The starting design is a 63-residue minibinder modelled against a MinD family ATPase domain protein from Bacillus.

Target sequence: MGGFQLEDDIVGYFKQVERYDYIIIDLDKKFFYMEVVQLKTNITSLKISLNLDKDETIIAGNVKQYDPSRLESLIQSFKHTAQTCLEHNLRSPEELFTFWKGN

Starting binder sequence: EYYFFDPDDGAPDVSKYFKNVEIEALGDGEYKLRSKSEEDLIRAARVLLRDNPNYSFELRIRR

Predicted complex (target, then binder):
């Protein structure tokens, strides 16, 4: 009777709610543009551009709907992706996705 | 360290980094986390949400 306690595992679920659409990858200008799209509605909630030469980030859209720390994480992820494109000469979203699958 | 979900592939191997937590890819951008410890589950979920801000997390109440 040592196992008299009746406990189940604790369970939680992650669900993707947004997709990132990488629209412009311009290695010559070091300019990158992506859109964040809500999967339920297919509505673009954020539009983000990076100019790595000018160290400039421009964000438009439903910015107030985002927690500041979540927005910061998104921006850092996009900058990392942009640097990956520069480092590996990835000139299109298709090349980026192929690179990600191989690495 | 960053832990990214791959929407086209299986779940990342999180067992090396999150004690007592298992993850299973359910398909269509969904993942199931399970643990005997609510504290360990929530800790892992917070890190995964930080690194995957395009996801949401829902804790399921025990039956």
């Amino acid at each position: 009777m040592g196992g008299f306690q009746l406990e189940d595992d604790i369970v939680g679920y992650f669900k993707q709610v947004e997709r990132y659409d990488y629209i412009i990858i311009d290695l010559d200008k070091k300019f990158f543009y992506m859109e964040v799209v809500q999967l339920k509605t297919n509505i673009t909630s954020l539009k983000i551009s990076l100019n790595l030469d000018k160290d400039e980030t421009i964000i438009a859209g439903n910015v107030k709907q985002y927690d500041p720390s979540r927005l910061e994480s998104l921006i850092q992820s996009f900058k990392h992706t942009a640097q990956t494109c520069l480092e590996h000469n990835l000139r299109s979203p298709e090349e980026l996705f192929t690179f990600w699958k191989g690495n | 360290e960053y832990y990214f979900f791959d929407p086209d592939d299986g779940a990342p191997d999180v067992s090396k980094y999150f004690k007592n937590v298992e993850i299973e890819a359910l398909g269509d951008g969904e993942y199931k986390l399970r643990s005997k410890s609510e504290e360990d589950l929530i800790r892992a979920a917070r890190v995964l949400l930080r690194d995957n801000p395009n996801y949401s997390f829902e804790l399921r109440i025990r039956r």

The binder's third and fourth strands pair through backbone hydrogen bonds with the target strand running from Ile10 to Lys15. Binder residues Phe5, Tyr31, Leu33, Leu48, Leu49, Tyr55 and Phe57 gather around target Phe14, while binder Arg50 and Pro53 reach a target helix near Ser73.

All structures here are computed rather than measured, so every effect on binding should be read as a prediction. Each candidate is built from and compared with the reference, the best design so far. Residues belong to the binder unless marked as the target's.

## Candidate 1

Problem: What happens when the third strand takes Leu33 to Ser and Ser35 to Trp?

Solution: The candidate is predicted to bind far worse, and no reliable pose emerges. In the reference, these positions pair with the backbone of target Gly12 and Ile10, and Leu33 touches target Phe14. Serine may give up nonpolar packing, or tryptophan may crowd the paired strands.

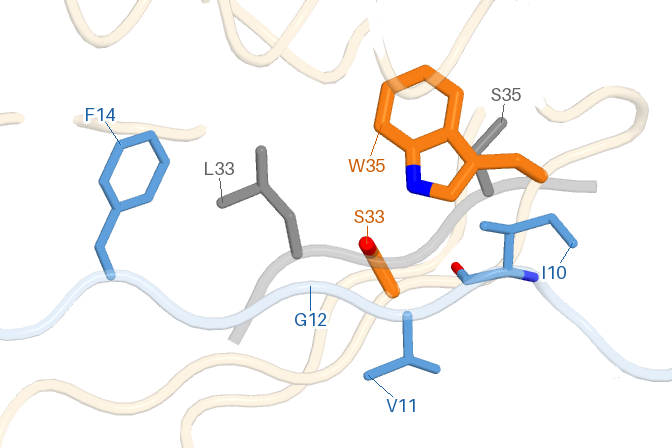
Leu33 to Ser and Ser35 to Trp laid onto the reference pose near target Ile10, Gly12 and Phe14, with old side chains gray, new ones orange and target residues blue. The close-ups each come from a single predicted structure, whose polar contacts are dashed; the discussion ignores those that don't recur across predictions.

## Candidate 2

Problem: How does the binder fare with Arg50 to Leu in the helix and Ser56 to Tyr in the fourth strand?

Solution: It is a poorer predicted binder. Arg50 and Ser56 hydrogen-bond through their backbones to target Ser73 and Lys15, respectively. New side chains could in principle keep such bonds, and with the candidate's placement uncertain, the cause stays open.

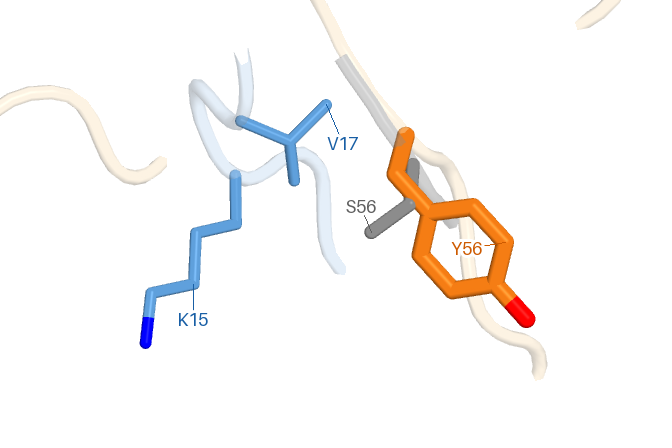
Ser56 to Tyr beside target Lys15 and Val17.

## Candidate 3

Problem: What comes of three strand mutations, Arg34 to His, Tyr55 to Arg and Phe57 to Trp?

Solution: The modelled interaction gets far stronger, and this becomes the reference. The binder shifts along the target. Trp57 lies against target Phe14, Lys15 and Gln16, the former partners of Tyr55, whereas Phe57 covered target Gly12 to Phe14. Long, polar-tipped Arg55 hydrogen-bonds to target Gln16 and reaches target Arg19 and Leu39. His34 only grazes target Asp9, where Arg34 rested.

Elsewhere, Phe4 meets target Arg70, and Asp6 gains a salt bridge to it and a hydrogen bond to target Tyr20. Leu33 and Leu49 leave target Phe14. The new seating may explain the gain, but no single mutation can be credited.

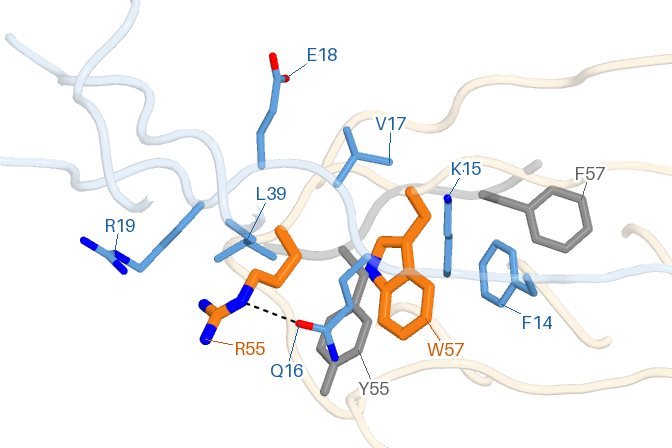
Tyr55 to Arg and Phe57 to Trp near target Phe14, Gln16, Arg19 and Leu39, with the old binder laid onto the new pose.

## Candidate 4

Problem: Do Ser35 to Lys and Leu59 to Thr, in the third and fourth strands, help or hurt?

Solution: The pair is far inferior by the score and yields no dependable pose. Ser35 pairs with target Ile10, while Leu59 covers target Gly12 and Phe14. Glycine leaves room for a neighbor's side chain, and short, polar threonine probably fills it poorly.

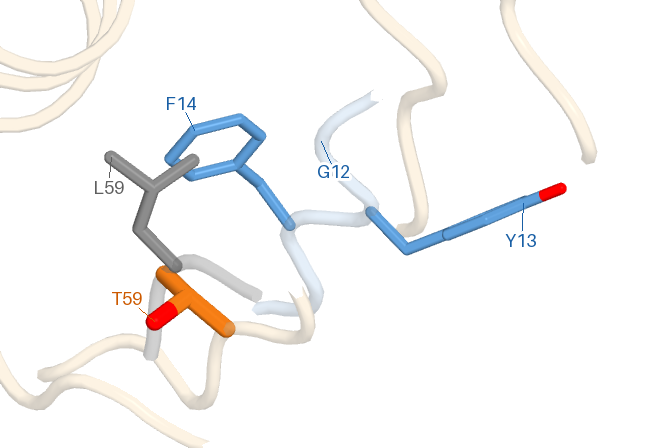
Leu59 to Thr beside target Gly12, Tyr13 and Phe14.

## Candidate 5

Problem: What follows from Glu30 to Arg in the third strand and Arg43 to Gln in the helix?

Solution: This is a better predicted binder, and both mutations carry forward. Position 30 rests against target Lys15 despite the charge reversal, and position 43 has no stable target contact either way. Tyr31 and Pro53 lose touch with target Phe14 and Lys101, respectively. The contacts do not explain the gain.

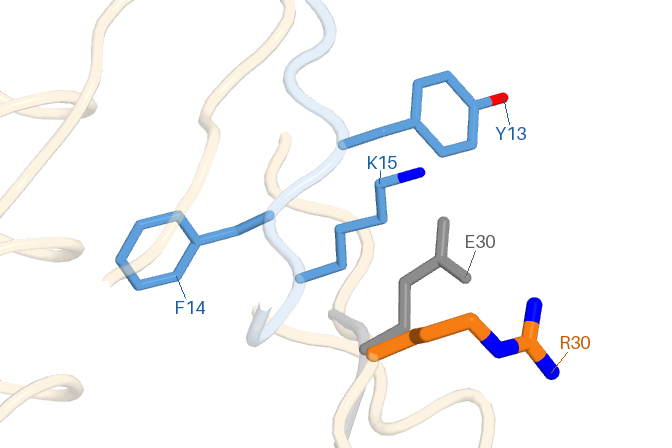
Glu30 to Arg near target Tyr13, Phe14 and Lys15.

## Candidate 6

Problem: How do Phe4 to Glu in the first strand and Arg55 to Gln in the fourth play out?

Solution: The modelled interaction gets much weaker, leaving the pose unresolved. Glutamate removes the ring that lies against target Arg70. Glutamine can still hydrogen-bond, but may be too short to span target Gln16, Arg19 and Leu39 as arginine does.

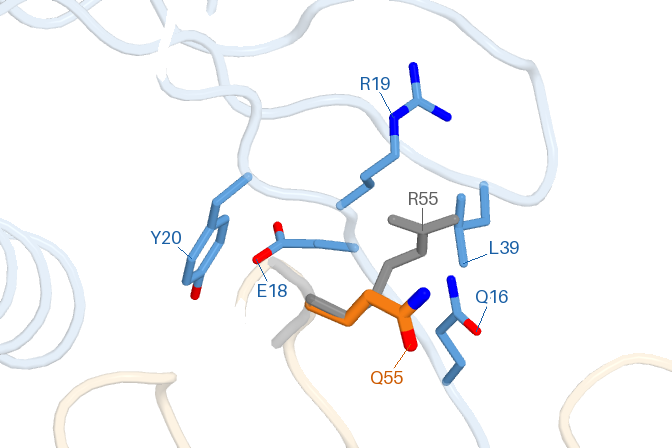
Arg55 to Gln among target Gln16, Arg19 and Leu39.

## Candidate 7

Problem: What about Phe4 to Arg with Trp57 to Val, in those same strands?

Solution: The candidate is superior by the score and becomes the reference. Arg4 keeps the contact with target Arg70, touches target Val17 and forms a salt bridge with target Glu18, which may offset the nearby like charge. Val57, a shape well suited to strands, retains target Phe14 and Gln16 but gives up target Lys15. Tyr31 returns to target Phe14 as Phe5 leaves it. Either mutation could be responsible.

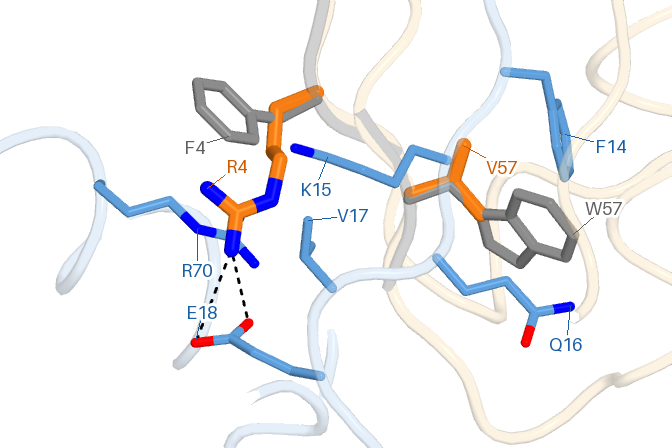
Trp57 to Val and Phe4 to Arg with target Phe14, Gln16, Glu18 and Arg70.

## Candidate 8

Problem: Where do Tyr17 to Trp in a loop and Glu58 to Lys in the fourth strand lead?

Solution: They give a far poorer predicted binder with no trustworthy placement. Tyr17 has no lasting target contact, but Glu58 makes both a backbone hydrogen bond and a salt bridge with target Lys15. Turning that attraction into repulsion is the likelier cause.

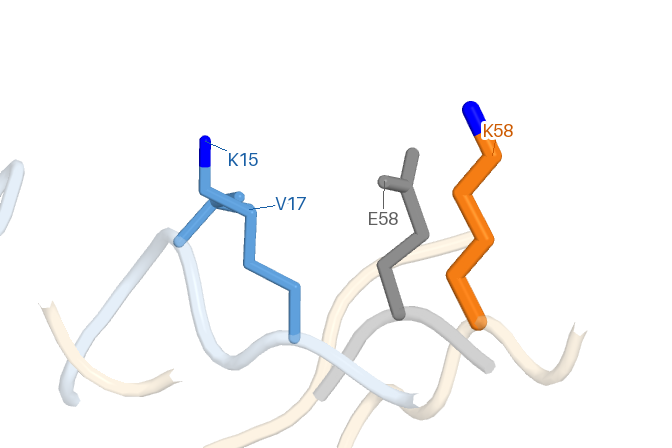
Glu58 to Lys beside target Lys15 and Val17.

## Candidate 9

Problem: What is the effect of Arg4 to Pro and Arg55 to Pro, both in strands?

Solution: Predicted binding is far worse, and the model settles on no clear pose. The side chains that bond to target Glu18 and Gln16 are gone. Proline also restricts the backbone and lacks an amide hydrogen, so it may distort both strands.

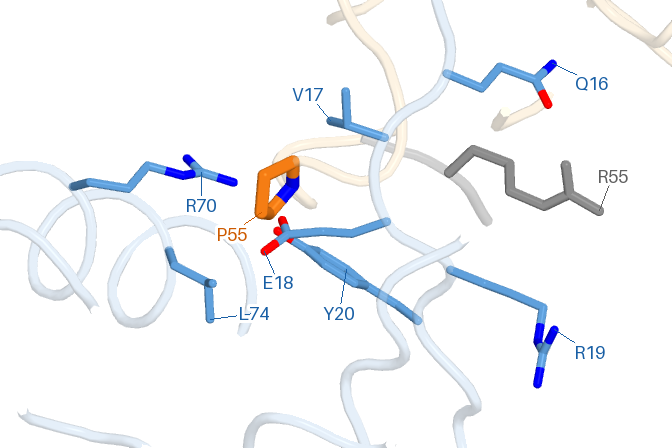
Arg55 to Pro laid onto the reference pose near target Gln16, Glu18 and Arg19.

## Candidate 10

Problem: How does the third strand respond to Arg30 to Asp and Leu33 to His?

Solution: By the score, the result is far inferior. Asp30 scarcely reaches target Lys15, the partner of Arg30, despite its complementary charge. His33 keeps the backbone bond to target Gly12 and adds contact with target Phe14, though a polar ring may suit that nonpolar spot poorly. Asp8 also trades its hydrogen bond to target Ser77 for one to target Thr84.

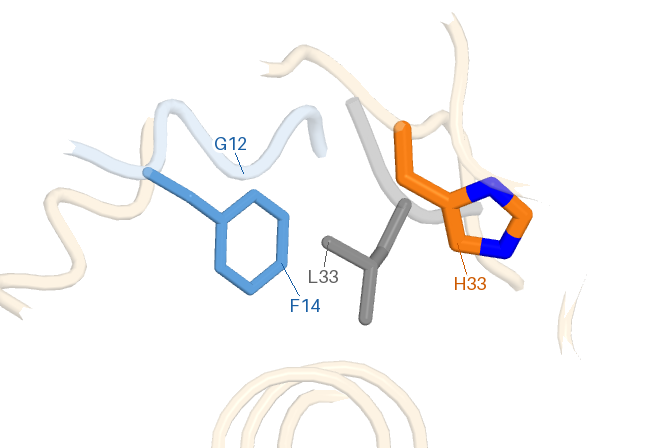
Leu33 to His beside target Gly12 and Phe14.

## Candidate 11

Problem: What if Leu33 to Met is paired with Ala45 to Val in the helix?

Solution: The modelled interaction becomes far weaker. Met33 still pairs with target Gly12 and now touches target Phe14, which position 45 contacts before and after. Some strand contacts appear, but Asp6 and Asp8 lose packing against target Ser77, and Asp8 against target His80. Reshaping the nonpolar cluster may tilt the binder away from the target helix.

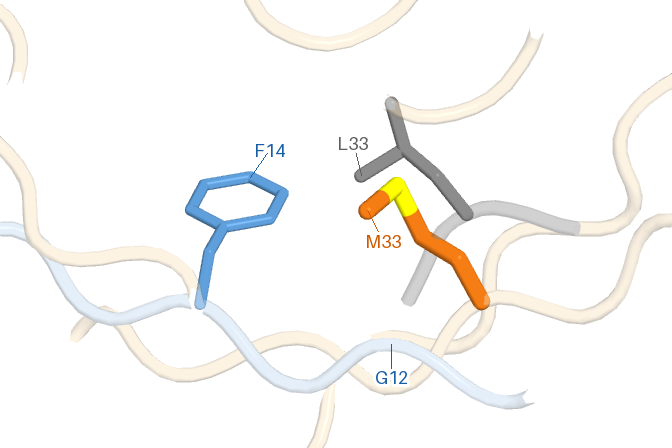
Leu33 to Met beside target Gly12 and Phe14.

## Candidate 12

Problem: How do Leu41 to Thr in the helix and Leu59 to Phe in the fourth strand compare with the reference?

Solution: The candidate is predicted to bind much worse, with an uncertain pose. Both leucines lie over target Gly12, with Leu41 extending to target Ile10 and Leu59 to target Phe14. Threonine may underfill this space, while a rigid ring may crowd it.

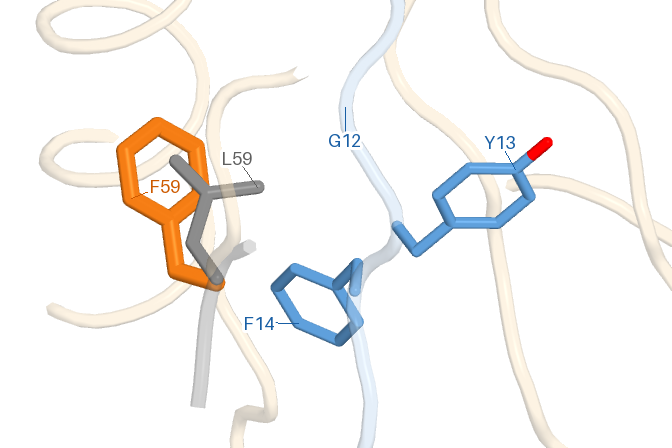
Leu59 to Phe laid onto the reference pose near target Gly12, Tyr13 and Phe14.

## Candidate 13

Problem: What do three aromatic strand mutations do: Arg4 to Phe, Arg55 to Tyr and Val57 to Phe?

Solution: They make a far poorer predicted binder that cannot be placed reliably. All three restore starting residues, removing the arginines that bond to target Glu18 and Gln16 and adding bulk near target Phe14. The shifted pose may depend on some of what is replaced.

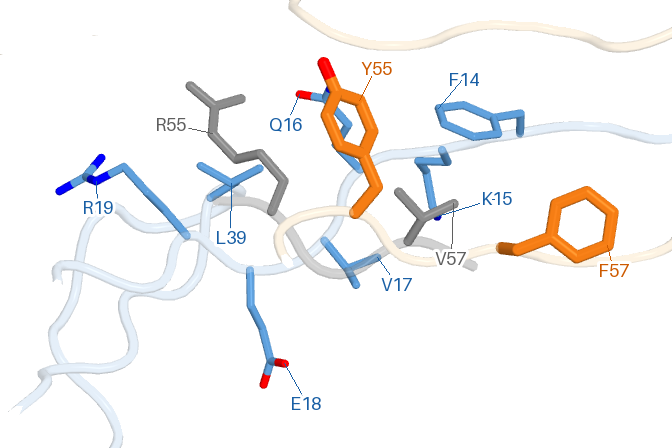
Arg55 to Tyr and Val57 to Phe laid onto the reference pose near target Phe14, Gln16, Arg19 and Leu39.

## Candidate 14

Problem: What results from Asn54 to Ser, just before the fourth strand, together with Val57 to Phe?

Solution: The candidate is far inferior by the score and lacks a firm pose. Asn54 pairs with the backbone of target Tyr20 and leans on target Phe97, which serine may not reach. Val57 contacts target Phe14 and Gln16, but size alone is a weak explanation there, since tryptophan fits in earlier references.

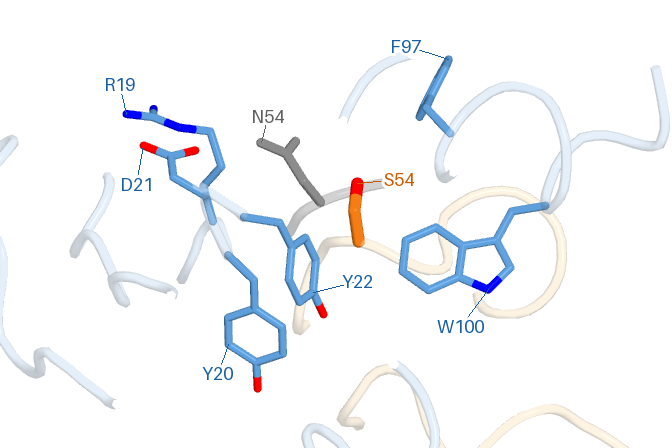
Asn54 to Ser near target Tyr20, Phe97 and Trp100.

## Candidate 15

Problem: How does the combination of Leu33 to Val, Leu48 to His and Arg55 to Ser fare?

Solution: Modelled binding weakens sharply, and no convincing arrangement appears. Valine could keep the backbone bond to target Gly12. However, histidine puts polarity where the binder helix meets target Phe14, and serine lacks arginine's reach toward target Arg19 and Leu39. Any of the three may contribute.

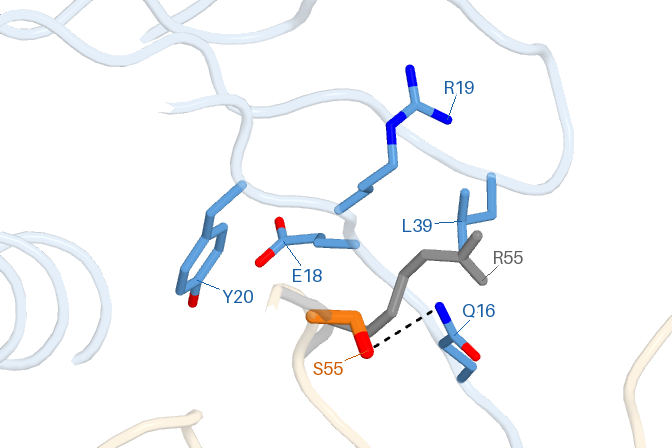
Arg55 to Ser among target Gln16, Arg19 and Leu39.

## Candidate 16

Problem: What changes with Asp6 to Ser in a loop and Leu41 to Ile in the helix?

Solution: The design is predicted to bind far worse. Ser6 keeps the hydrogen bond to target Tyr20 but loses the salt bridge to target Arg70. Its neighbors Pro7 and Asp8 release target Trp100 and Ser77, suggesting that the charge helps anchor this loop. Ile41 stays on target Ile10 but exchanges target Gly12 for Val11, which may also matter.

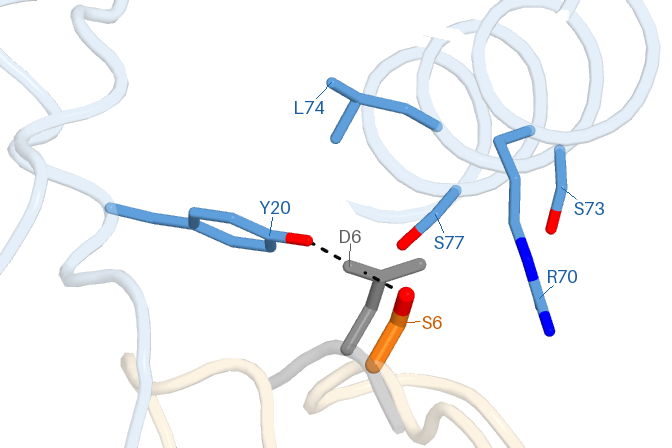
Asp6 to Ser near target Tyr20, Arg70 and Ser77.

## Candidate 17

Problem: What happens around the fourth strand with Asn54 to Ser and Glu58 to Asp?

Solution: A much poorer predicted binder results, with its pose in doubt. Aspartate keeps the charge but may fall short of target Lys15, and serine may lose target Phe97. Both candidates carrying Ser54 fall far behind, though neither isolates it.

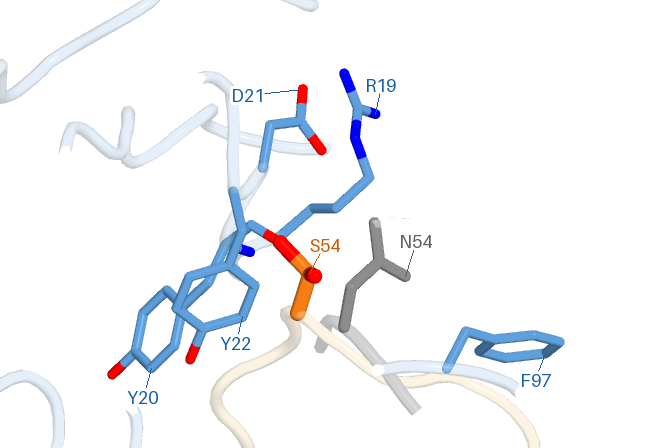
Asn54 to Ser beside target Arg19, Tyr20 and Phe97.

## Candidate 18

Problem: Do Asp8 to Phe in a loop and Arg55 to His in the fourth strand help or hurt?

Solution: The modelled interaction gets far weaker. Phe8 touches target Ser77 but cannot make aspartate's hydrogen bonds to target Ser77 and His80. His55 stays against target Gln16 and Arg19, losing its hydrogen bond and the contact with target Leu39. Packing alone apparently does not replace these polar links.

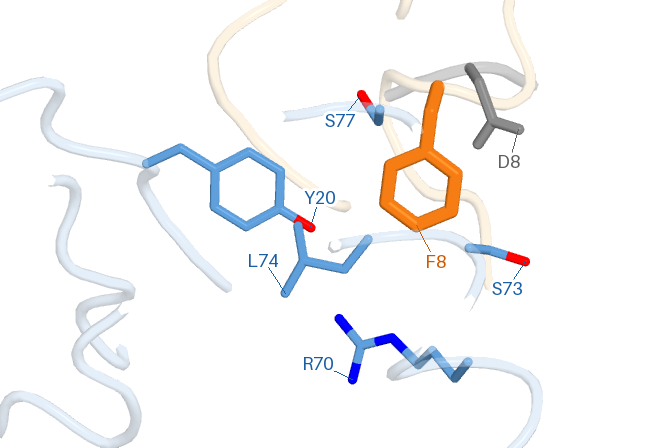
Asp8 to Phe near target Tyr20, Arg70 and Ser77, with the old binder laid onto the new pose.

## What the target wants

The best design is candidate 7, a far better predicted binder than the start. It carries Phe4 to Arg, Glu30 to Arg, Arg34 to His, Arg43 to Gln, Tyr55 to Arg and Phe57 to Val.

Final binder sequence: EYYRFDPDDGAPDVSKYFKNVEIEALGDGRYKLHSKSEEDLIQAARVLLRDNPNRSVELRIRR

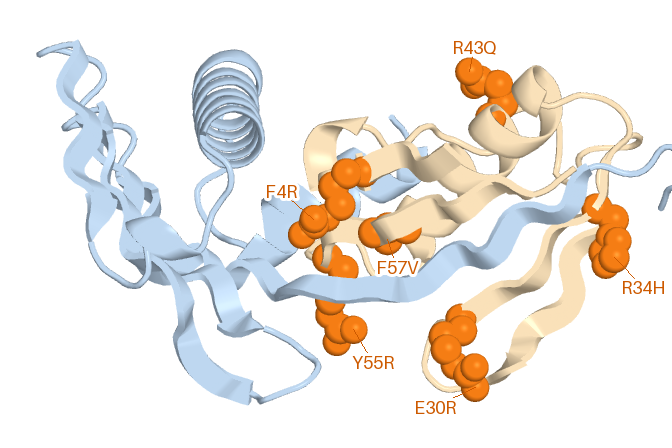
The final complex, with the target pale blue, the binder pale orange and side chains that differ from the start as orange spheres.

Because the mutations come in groups, each position's preference is an inference. The predictions favor backbone pairing along the target strand, supported by nonpolar side chains: Leu41 and Leu59 over target Gly12, and Tyr31, Ala45, Leu48 and Val57 around target Phe14. Every candidate replacing nearby Leu33 fares far worse.

Around that core, they favor polar groups with suitable reach and charge. Arg55 meets target Gln16, Glu58 meets target Lys15, Arg4 meets target Glu18, and Asn54 sits by target Tyr20 and Phe97. Asp6 and Asp8 tie a binder loop to target Arg70, Ser77 and His80.

The predictions argue against proline in the interface strands, polar or bulkier replacements for the leucines, shortening Arg55 or Glu58, and removing the loop's negative charges. Extra contact with target Phe14 is not enough by itself, and the favored design holds the target's strand and helix together.